# Reading a nanobody interface, substitution by substitution

The starting design is a 117-residue nanobody modelled against a DUF3906 family protein from Alicyclobacillaceae. It sits across a helix and a neighbouring strand of the target.

Target sequence, possibly one domain of the protein: MFLYRLEASGQGFPPLSVIVLAESDEQAFLHAQAQIERDFLGSIAIQEFVLVQKKPVVAGQAYTVEKRLDQEEG

Starting nanobody: QVQLQESGGGLVQPGGSLRLSCAASGSTSGINFMGWYRQAPGKQRELVAAIILGVTTGYADSVKGRFTISRDNAKNTVYLQMNSLKPEDTAVYYCTALVGFDLEKYWGQGTQVTVSS

Predicted complex (target, then binder):
């Protein structure tokens, strides 16, 4: 069991960091894609999908994720 | 039930390119994930690139922008185009596929990639 951080960008959703608990890299990608599809209605297309970090699940493991503040882009 | 056959490995200079191929045969209709791992001496096997659900491409951060995975859907073959190769890319590269509802994992035999002057 690992704590994964993936990054995704494409059409139909904003650029995302996706945090996933999974038993393998393959399942992490599958779970992350499914989560994006659940969170964003309509057609989505993932154009970049990157496994950035992977850590064993133990107490004290964490990821820093930069807060997104740019919500007023015209 | 699924057999994976890799080709394209070899010796190349830093900055060079190689193209790996992996052909899947057998019961291939349920492949959900197909891609590449690598293992360097003394290191754990790590993801390189994959095609997820036949259309989405995913990469490890260390190869993003240098490696490109693609698929020939008619032939159940994936390709890994490796550009701007570095000595750190030296490893045995393994093809893998996940098949069916139970996500049964299959591995190829591995192909050596060596990046050295």
């Amino acid at each position: 069991m690992f704590l994964y951080r993936l990054e995704a960008s494409g059409q139909g959703f904003p650029p995302l960091s996706v945090i996933v608990l999974a038993e393998s890299d393959e399942q992490a990608f599958l779970h992350a894609q499914a989560q994006i599809e659940r969170d964003f209605l309509g057609s989505i297309a993932i154009q970049e999908f990157v496994l950035v970090q992977k850590k064993p699940v133990v107490a004290g493991q964490a990821y820093t994720v930069e807060k997104r503040l740019d919500q007023e882009e015209g | 039930q699924v057999q994976l056959q890799e080709s394209g490995g070899g010796l190349v200079q830093p900055g060079g390119s190689l193209r790996l191929s992996c052909a899947a045969s057998g019961s291939t209709s349920g492949i959900n994930f197909m891609g590449w791992y690598r293992q360097a001496p003394g290191k754990q096997r790590e993801l390189v690139a994959a095609i997820i659900l036949g259309v989405t491409t995913g990469y490890a951060d260390s190869v993003k922008g240098r490696f490109t995975i693609s698929r020939d859907n008619a032939k159940n073959t994936v390709y890994l185009q490796m550009n701007s190769l570095k000595p750190e890319d030296t490893a045995v590269y393994y093809c893998t596929a996940l098949v069916g509802f139970d996500l049964e994992k299959y591995w190829g035999q591995g192909t050596q990639v060596t990046v050295s002057s």

Residues are numbered sequentially along each chain, without an antibody numbering scheme. The binder's CDR1, CDR2, CDR3 and framework meet the helix at target Asp25, Glu26, Phe29, Leu30 and Gln33. Its CDR2 and adjoining framework also run along the strand, bonding backbone to backbone with target Phe49 and Leu51.

All structures and outcomes here are computed rather than measured, with each substitution's effect inferred from a predicted interface. Each variant is built on and compared with the reference, the best design up to that point.

## 1. What does Ile52 to Val do?

Binder Ile52, in CDR2, rests against target Phe29 and Leu30. The variant is predicted to bind worse. Valine reaches the same residues but is a carbon shorter, so it may cover this hydrophobic patch less fully.

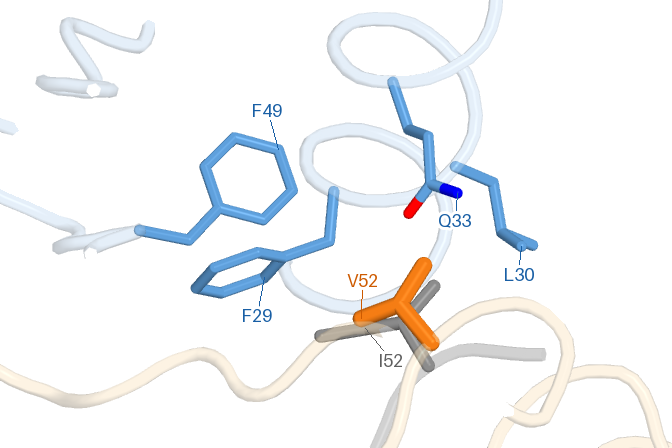
Ile52 to Val near target Phe29 and Leu30, with the old side chain gray, the new one orange and target residues blue. Throughout, dashed lines are the polar contacts of just the one model drawn; the discussion ignores those that don't recur across predictions.

## 2. How does Tyr59 to Met fare?

Binder Tyr59, in CDR2, forms backbone hydrogen bonds with target Phe49 and Leu51. With methionine, the modelled interface deteriorates. Those bonds survive, so the contacts do not explain the decline.

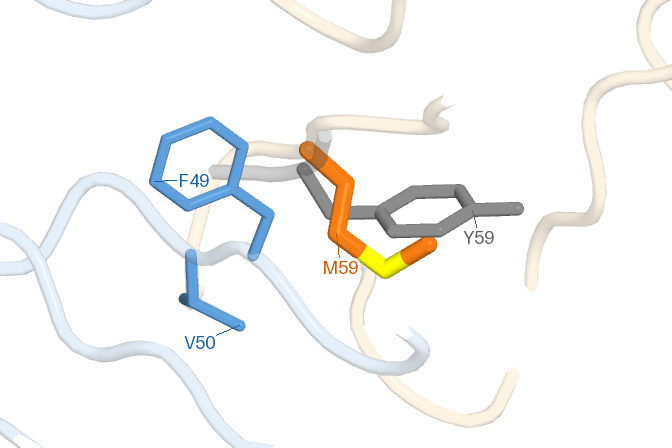
Tyr59 to Met beside target Phe49 and Val50.

## 3. What follows from Phe33 to Val, Thr57 to Val and Gly58 to Leu?

In CDR1, binder Phe33 lies against target Glu26 and Phe29. In CDR2, Thr57 grazes target Phe49, and Gly58 grazes target Phe29 and Phe49.

The variant scores far below the reference and has no reliable placement on the target. Losing the ring at 33 or crowding the space at 58 could be responsible, but the effects cannot be separated.

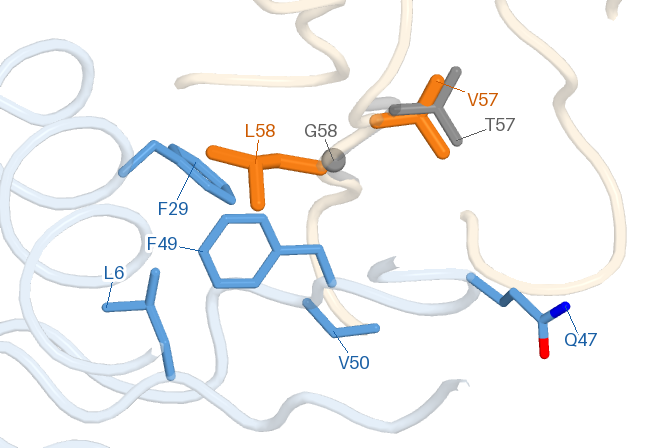
Gly58 to Leu and Thr57 to Val, laid onto the reference pose near target Phe29, Gln47 and Phe49.

## 4. What happens with Ile52 to Trp?

Binder Ile52 contacts target Phe29 and Leu30. Tryptophan is predicted to be tolerated, and the reference stays.

It keeps those contacts, reaches target Phe49 and hydrogen-bonds to target Gln33. However, binder Phe33, Leu53 and Thr56 lose their packing against target Phe29, Leu30 and Ile46, respectively. The large ring seems to gain at its neighbours' expense.

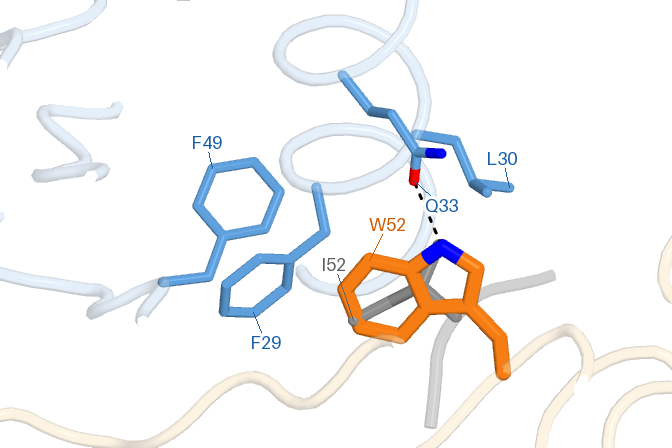
Ile52 to Trp among target Phe29, Leu30, Gln33 and Phe49.

## 5. What is the effect of Thr56 to Arg?

Binder Thr56, in CDR2, hydrogen-bonds to target Gln33 and touches target Ile46 and Phe49. The variant scores level with the reference and is not kept.

Arginine lies along target Gln33 and Ile46 and forms a salt bridge with target Glu37. That charge pair may only offset the lost hydrogen bond and Phe49 contact.

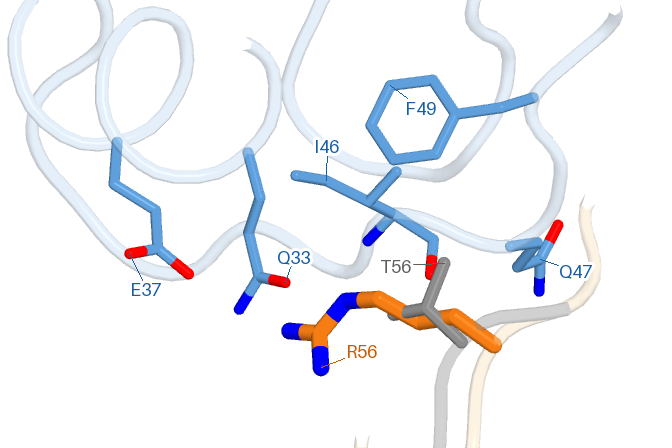
Thr56 to Arg near target Gln33, Glu37, Ile46 and Phe49.

## 6. How do Thr57 to Pro, Gly100 to Arg and Leu103 to Arg fare?

Binder Thr57 only brushes target Phe49. In CDR3, Gly100 has no lasting target contact, while Leu103 leans on target Leu30. This variant is predicted to bind better and becomes the reference.

Pro57 sits against target Gln47 and makes a backbone hydrogen bond with target Phe49, while neither arginine holds a steady contact. Proline's restricted backbone may steady the pairing with the strand, but no substitution here can be credited individually.

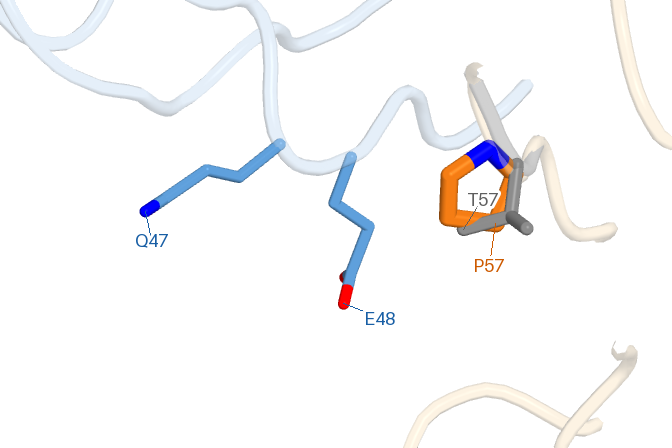
Thr57 to Pro beside target Gln47 and Glu48.

## 7. What does Leu53 to Asn change?

Binder Leu53, in CDR2, now touches target Leu30 and Gln33. The modelled interface improves, and Asn53 is carried forward.

Asparagine gives up target Leu30 but stays against Gln33 and hydrogen-bonds to it. An amide can both donate and accept hydrogen bonds, which probably suits this polar partner better than leucine's hydrocarbon does.

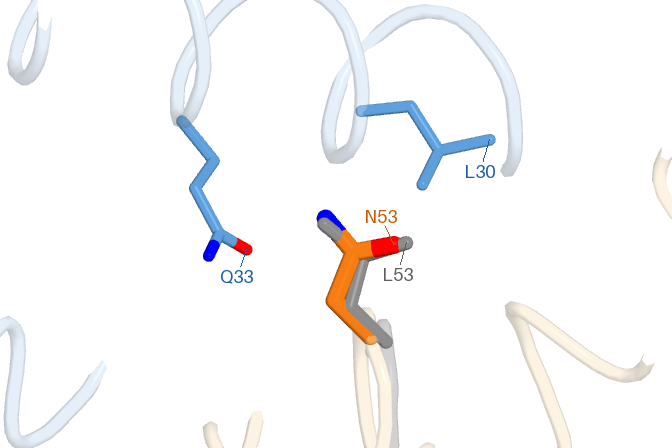
Leu53 to Asn beside target Leu30 and Gln33.

## 8. What comes of Pro57 to Leu, Gly58 to Ala and Tyr59 to Arg?

Binder Pro57 contacts target Gln47 and Phe49, and Gly58 skims target Phe29 and Phe49. Tyr59 now rests on target Glu48 as well as making its backbone bonds. The combination is predicted to be harmless but no help, so the reference stands.

Leu57 bonds to the backbone of target Gln47 and Phe49 and touches Glu48. Ala58 meets target Phe29, and Arg59 keeps its backbone bonds while forming a salt bridge with target Glu48. Elsewhere, binder Phe101 reaches target Leu30, but Asn53 loses its hydrogen bond to target Gln33. Gains and losses may cancel.

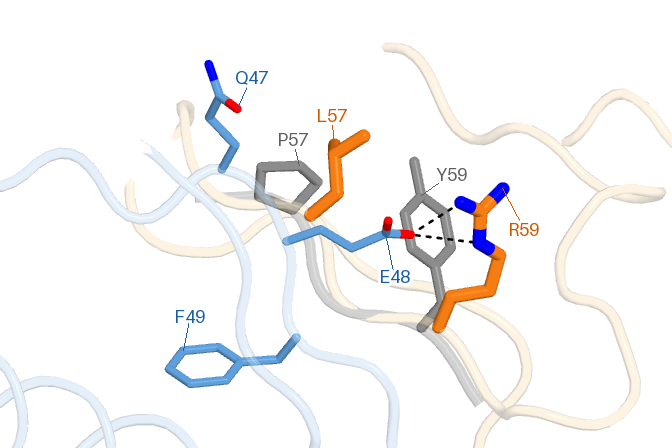
Tyr59 to Arg and Pro57 to Leu along target Gln47, Glu48 and Phe49.

## 9. What happens with Ile52 to Leu, Gly58 to Tyr and Leu98 to Ile?

Binder Ile52 rests on target Phe29, Gly58 lightly touches target Phe29 and Phe49, and Leu98 in CDR3 contacts target Glu26. The set is predicted to be severely damaging, and no dependable binding arrangement emerges.

As in variant 3, a bulky residue replaces Gly58. Crowding there is a plausible cause, although the other substitutions may contribute.

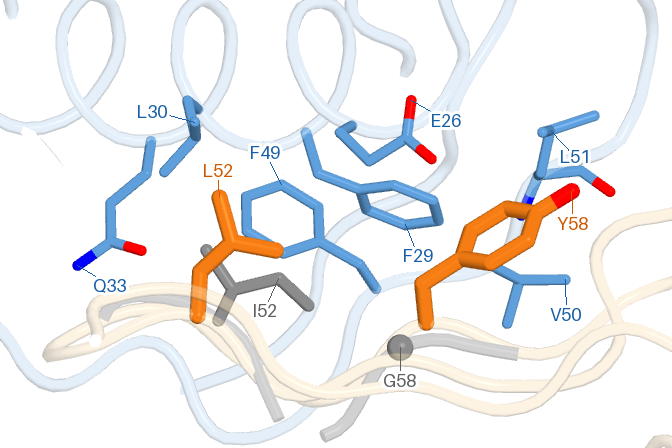
Ile52 to Leu and Gly58 to Tyr, laid onto the reference pose near target Phe29, Leu30 and Phe49.

## 10. How does Thr56 to Ile fare?

In this reference, binder Thr56 hydrogen-bonds to the backbone of target Ile46 and lies against target Ile46 and Phe49. Isoleucine is predicted to be advantageous, and the variant becomes the reference.

Ile56 loses the hydrogen bond but nestles against target Gln33, Ile46, Glu48 and Phe49. It keeps threonine's branched shape while adding nonpolar surface, which probably suits this partly hydrophobic spot between helix and strand.

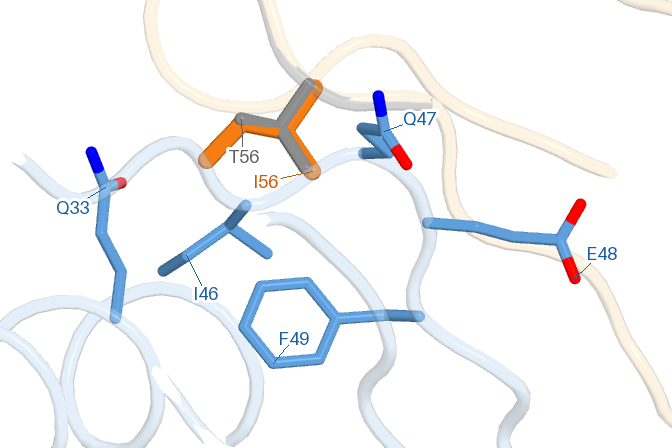
Thr56 to Ile among target Gln33, Ile46, Glu48 and Phe49.

## 11. What follows from Phe33 to Asn, Ile52 to Leu and Leu98 to Gln?

Binder Phe33 covers target Glu26 and Phe29, with Ile52 also on Phe29 and Leu98 on Glu26. The variant scores below the reference.

Leu52 touches both target residues, but Asn33 only grazes target Glu26 and Leu30, and Gln98 hardly reaches Glu26. Binder Leu47 gains contact with target Asp25, while Ile56 and Lys105 lose packing against target Glu48 and Glu26, respectively. Looser cover of the helix may explain the result, without singling out one substitution.

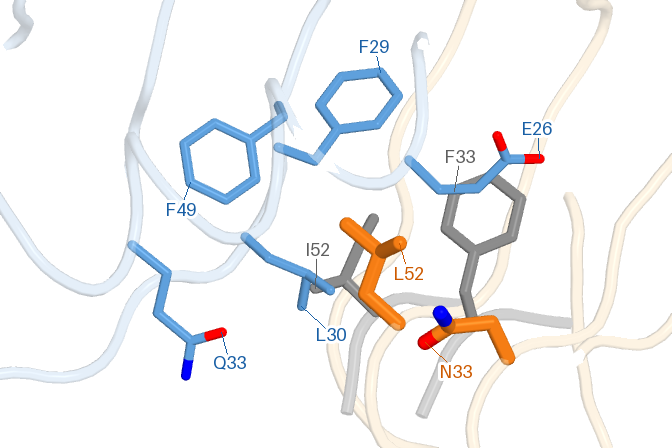
Ile52 to Leu and Phe33 to Asn near target Glu26, Phe29 and Leu30.

## 12. What does Tyr59 to Pro do?

Binder Tyr59 lies on target Glu48 and pairs with the backbone of target Phe49 and Leu51. The modelled interface deteriorates sharply, leaving no trustworthy pose.

Proline lacks a backbone amide hydrogen and restricts the chain's shape, so it probably disrupts the strand pairing here. It is accommodated at binder position 57, where the bond can use its carbonyl oxygen.

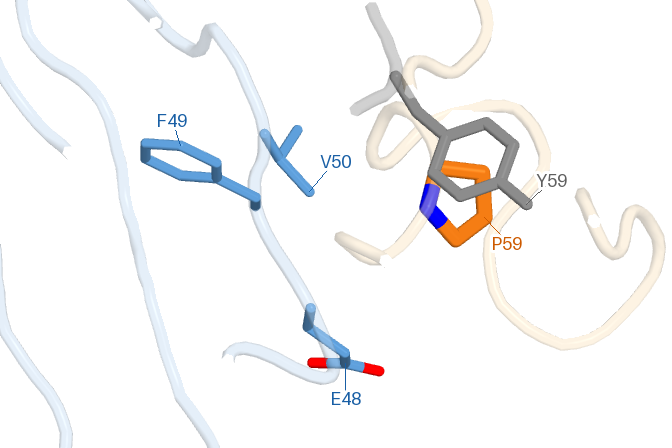
Tyr59 to Pro beside target Glu48, Phe49 and Val50.

## 13. What is the effect of Phe33 to Leu?

Binder Phe33 contacts target Glu26 and Phe29. Leucine is predicted to be harmful. It keeps Glu26, which binder Tyr37 now also packs against, but loses Phe29. Hydrophobicity alone seems insufficient, and the ring's reach to its aromatic partner probably matters.

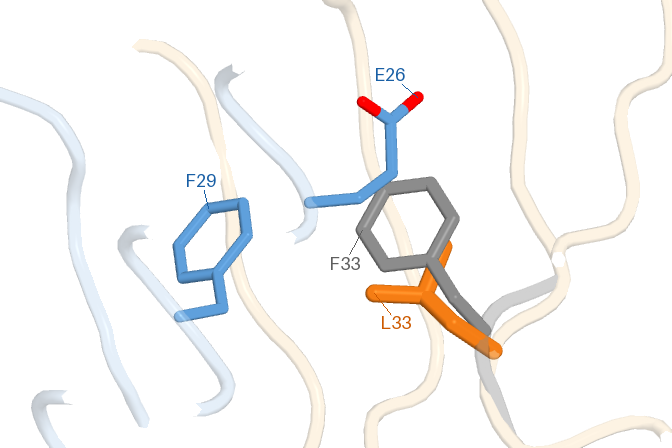
Phe33 to Leu beside target Glu26 and Phe29.

## 14. How does Tyr59 to Ser fare?

Binder Tyr59 combines side-chain contact to target Glu48 with backbone bonds to target Phe49 and Leu51. The serine variant is predicted to bind worse.

The backbone bonds remain, but both Ser59 and binder Ile56 are out of contact with target Glu48. The tyrosine ring may help hold this part of the interface together.

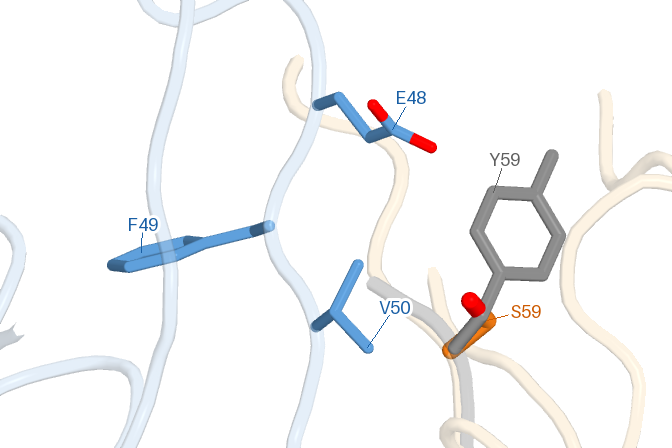
Tyr59 to Ser beside target Glu48, Phe49 and Val50.

## 15. What does Gly58 to Ala change?

Binder Gly58 makes only glancing contact with target Phe29 and Phe49. Alanine scores about the same and is not adopted.

Ala58 settles against both rings. There appears to be room for a methyl group, which is compatible with larger side chains causing crowding in variants 3 and 9.

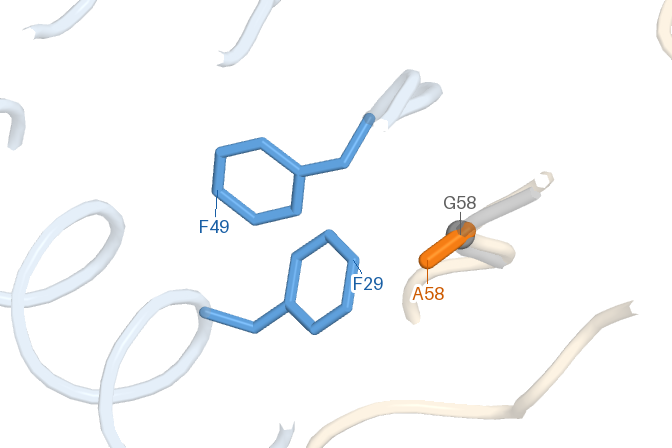
Gly58 to Ala beside target Phe29 and Phe49.

## 16. What comes of Asn53 to Tyr, Tyr59 to Met and Lys105 to Arg?

Binder Asn53 hydrogen-bonds to target Gln33, and Tyr59 rests on target Glu48. Lys105, in CDR3, lies against target Glu26 and forms a salt bridge with it. The variant is predicted to bind much worse.

Tyr53 touches target Leu30 and Gln33 without the hydrogen bond. Met59 keeps its backbone bonds, but it and Ile56 lack contact with target Glu48. Arg105 retains the salt bridge without the packing. These losses may add up, and only Met59 has been tried alone, in variant 2.

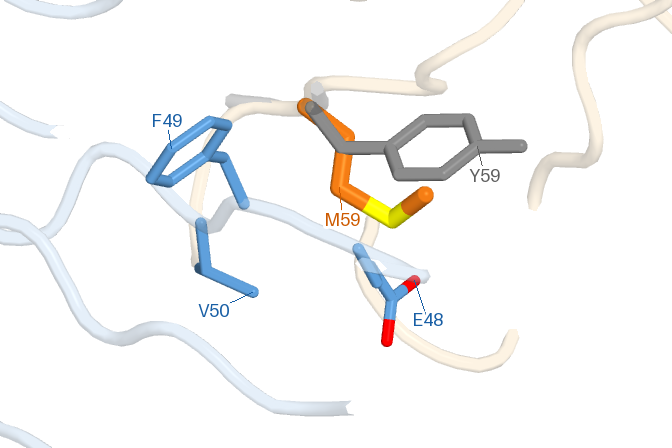
Tyr59 to Met near target Glu48, Phe49 and Val50.

## 17. What happens with Tyr59 to Ala?

Binder Tyr59 touches target Glu48 while pairing with target Phe49 and Leu51. Alanine scores far below the reference.

As with serine, the backbone bonds persist while binder positions 56 and 59 lose target Glu48, suggesting again that the side chain matters. The contacts do not explain why alanine costs more than serine.

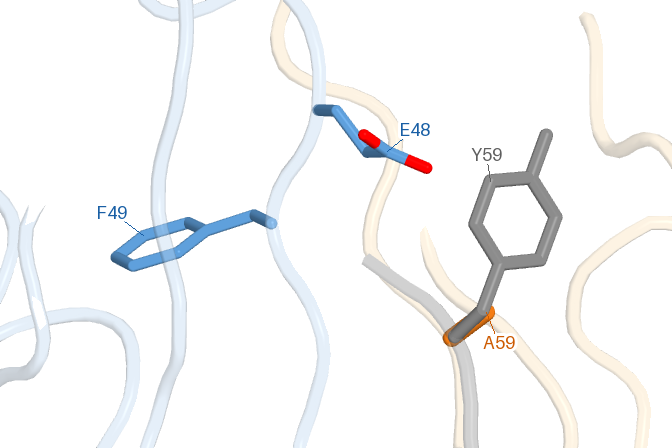
Tyr59 to Ala beside target Glu48 and Phe49.

## What this target wants from a binder

The best design is variant 10, which has a confidently modelled interface and is predicted to bind far better than the start. It carries Leu53 to Asn, Thr56 to Ile, Thr57 to Pro, Gly100 to Arg and Leu103 to Arg.

Final nanobody: QVQLQESGGGLVQPGGSLRLSCAASGSTSGINFMGWYRQAPGKQRELVAAIINGVIPGYADSVKGRFTISRDNAKNTVYLQMNSLKPEDTAVYYCTALVRFDREKYWGQGTQVTVSS

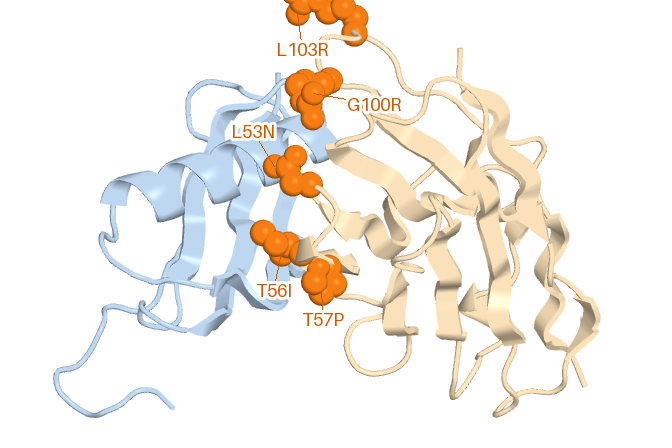
The final complex, with the target pale blue, the binder pale orange and side chains that differ from the start as orange spheres.

Along the target strand, the predictions favor backbone pairing from binder positions 57, 59 and 61 to target Phe49 and Leu51. Tyrosine is preferred at 59, where it covers target Glu48, though arginine is tolerated in one combination. Isoleucine is favored at 56, against target Ile46 and Phe49. Proline at 57 belongs to a favorable set but is untested alone.

On the helix, they favor binder Phe33 and Ile52 against target Phe29, with tryptophan tolerated at 52, and Asn53 as a polar partner for target Gln33. Binder Tyr37 hydrogen-bonds to target Asp25, while Leu98 and Lys105 engage target Glu26, though none of these is varied alone.

The predictions argue against shrinking binder positions 33 or 52, and against methionine, serine and especially alanine or proline at 59. Position 58 is best kept to glycine or alanine, since both combinations with a bulky residue there lose a reliable pose.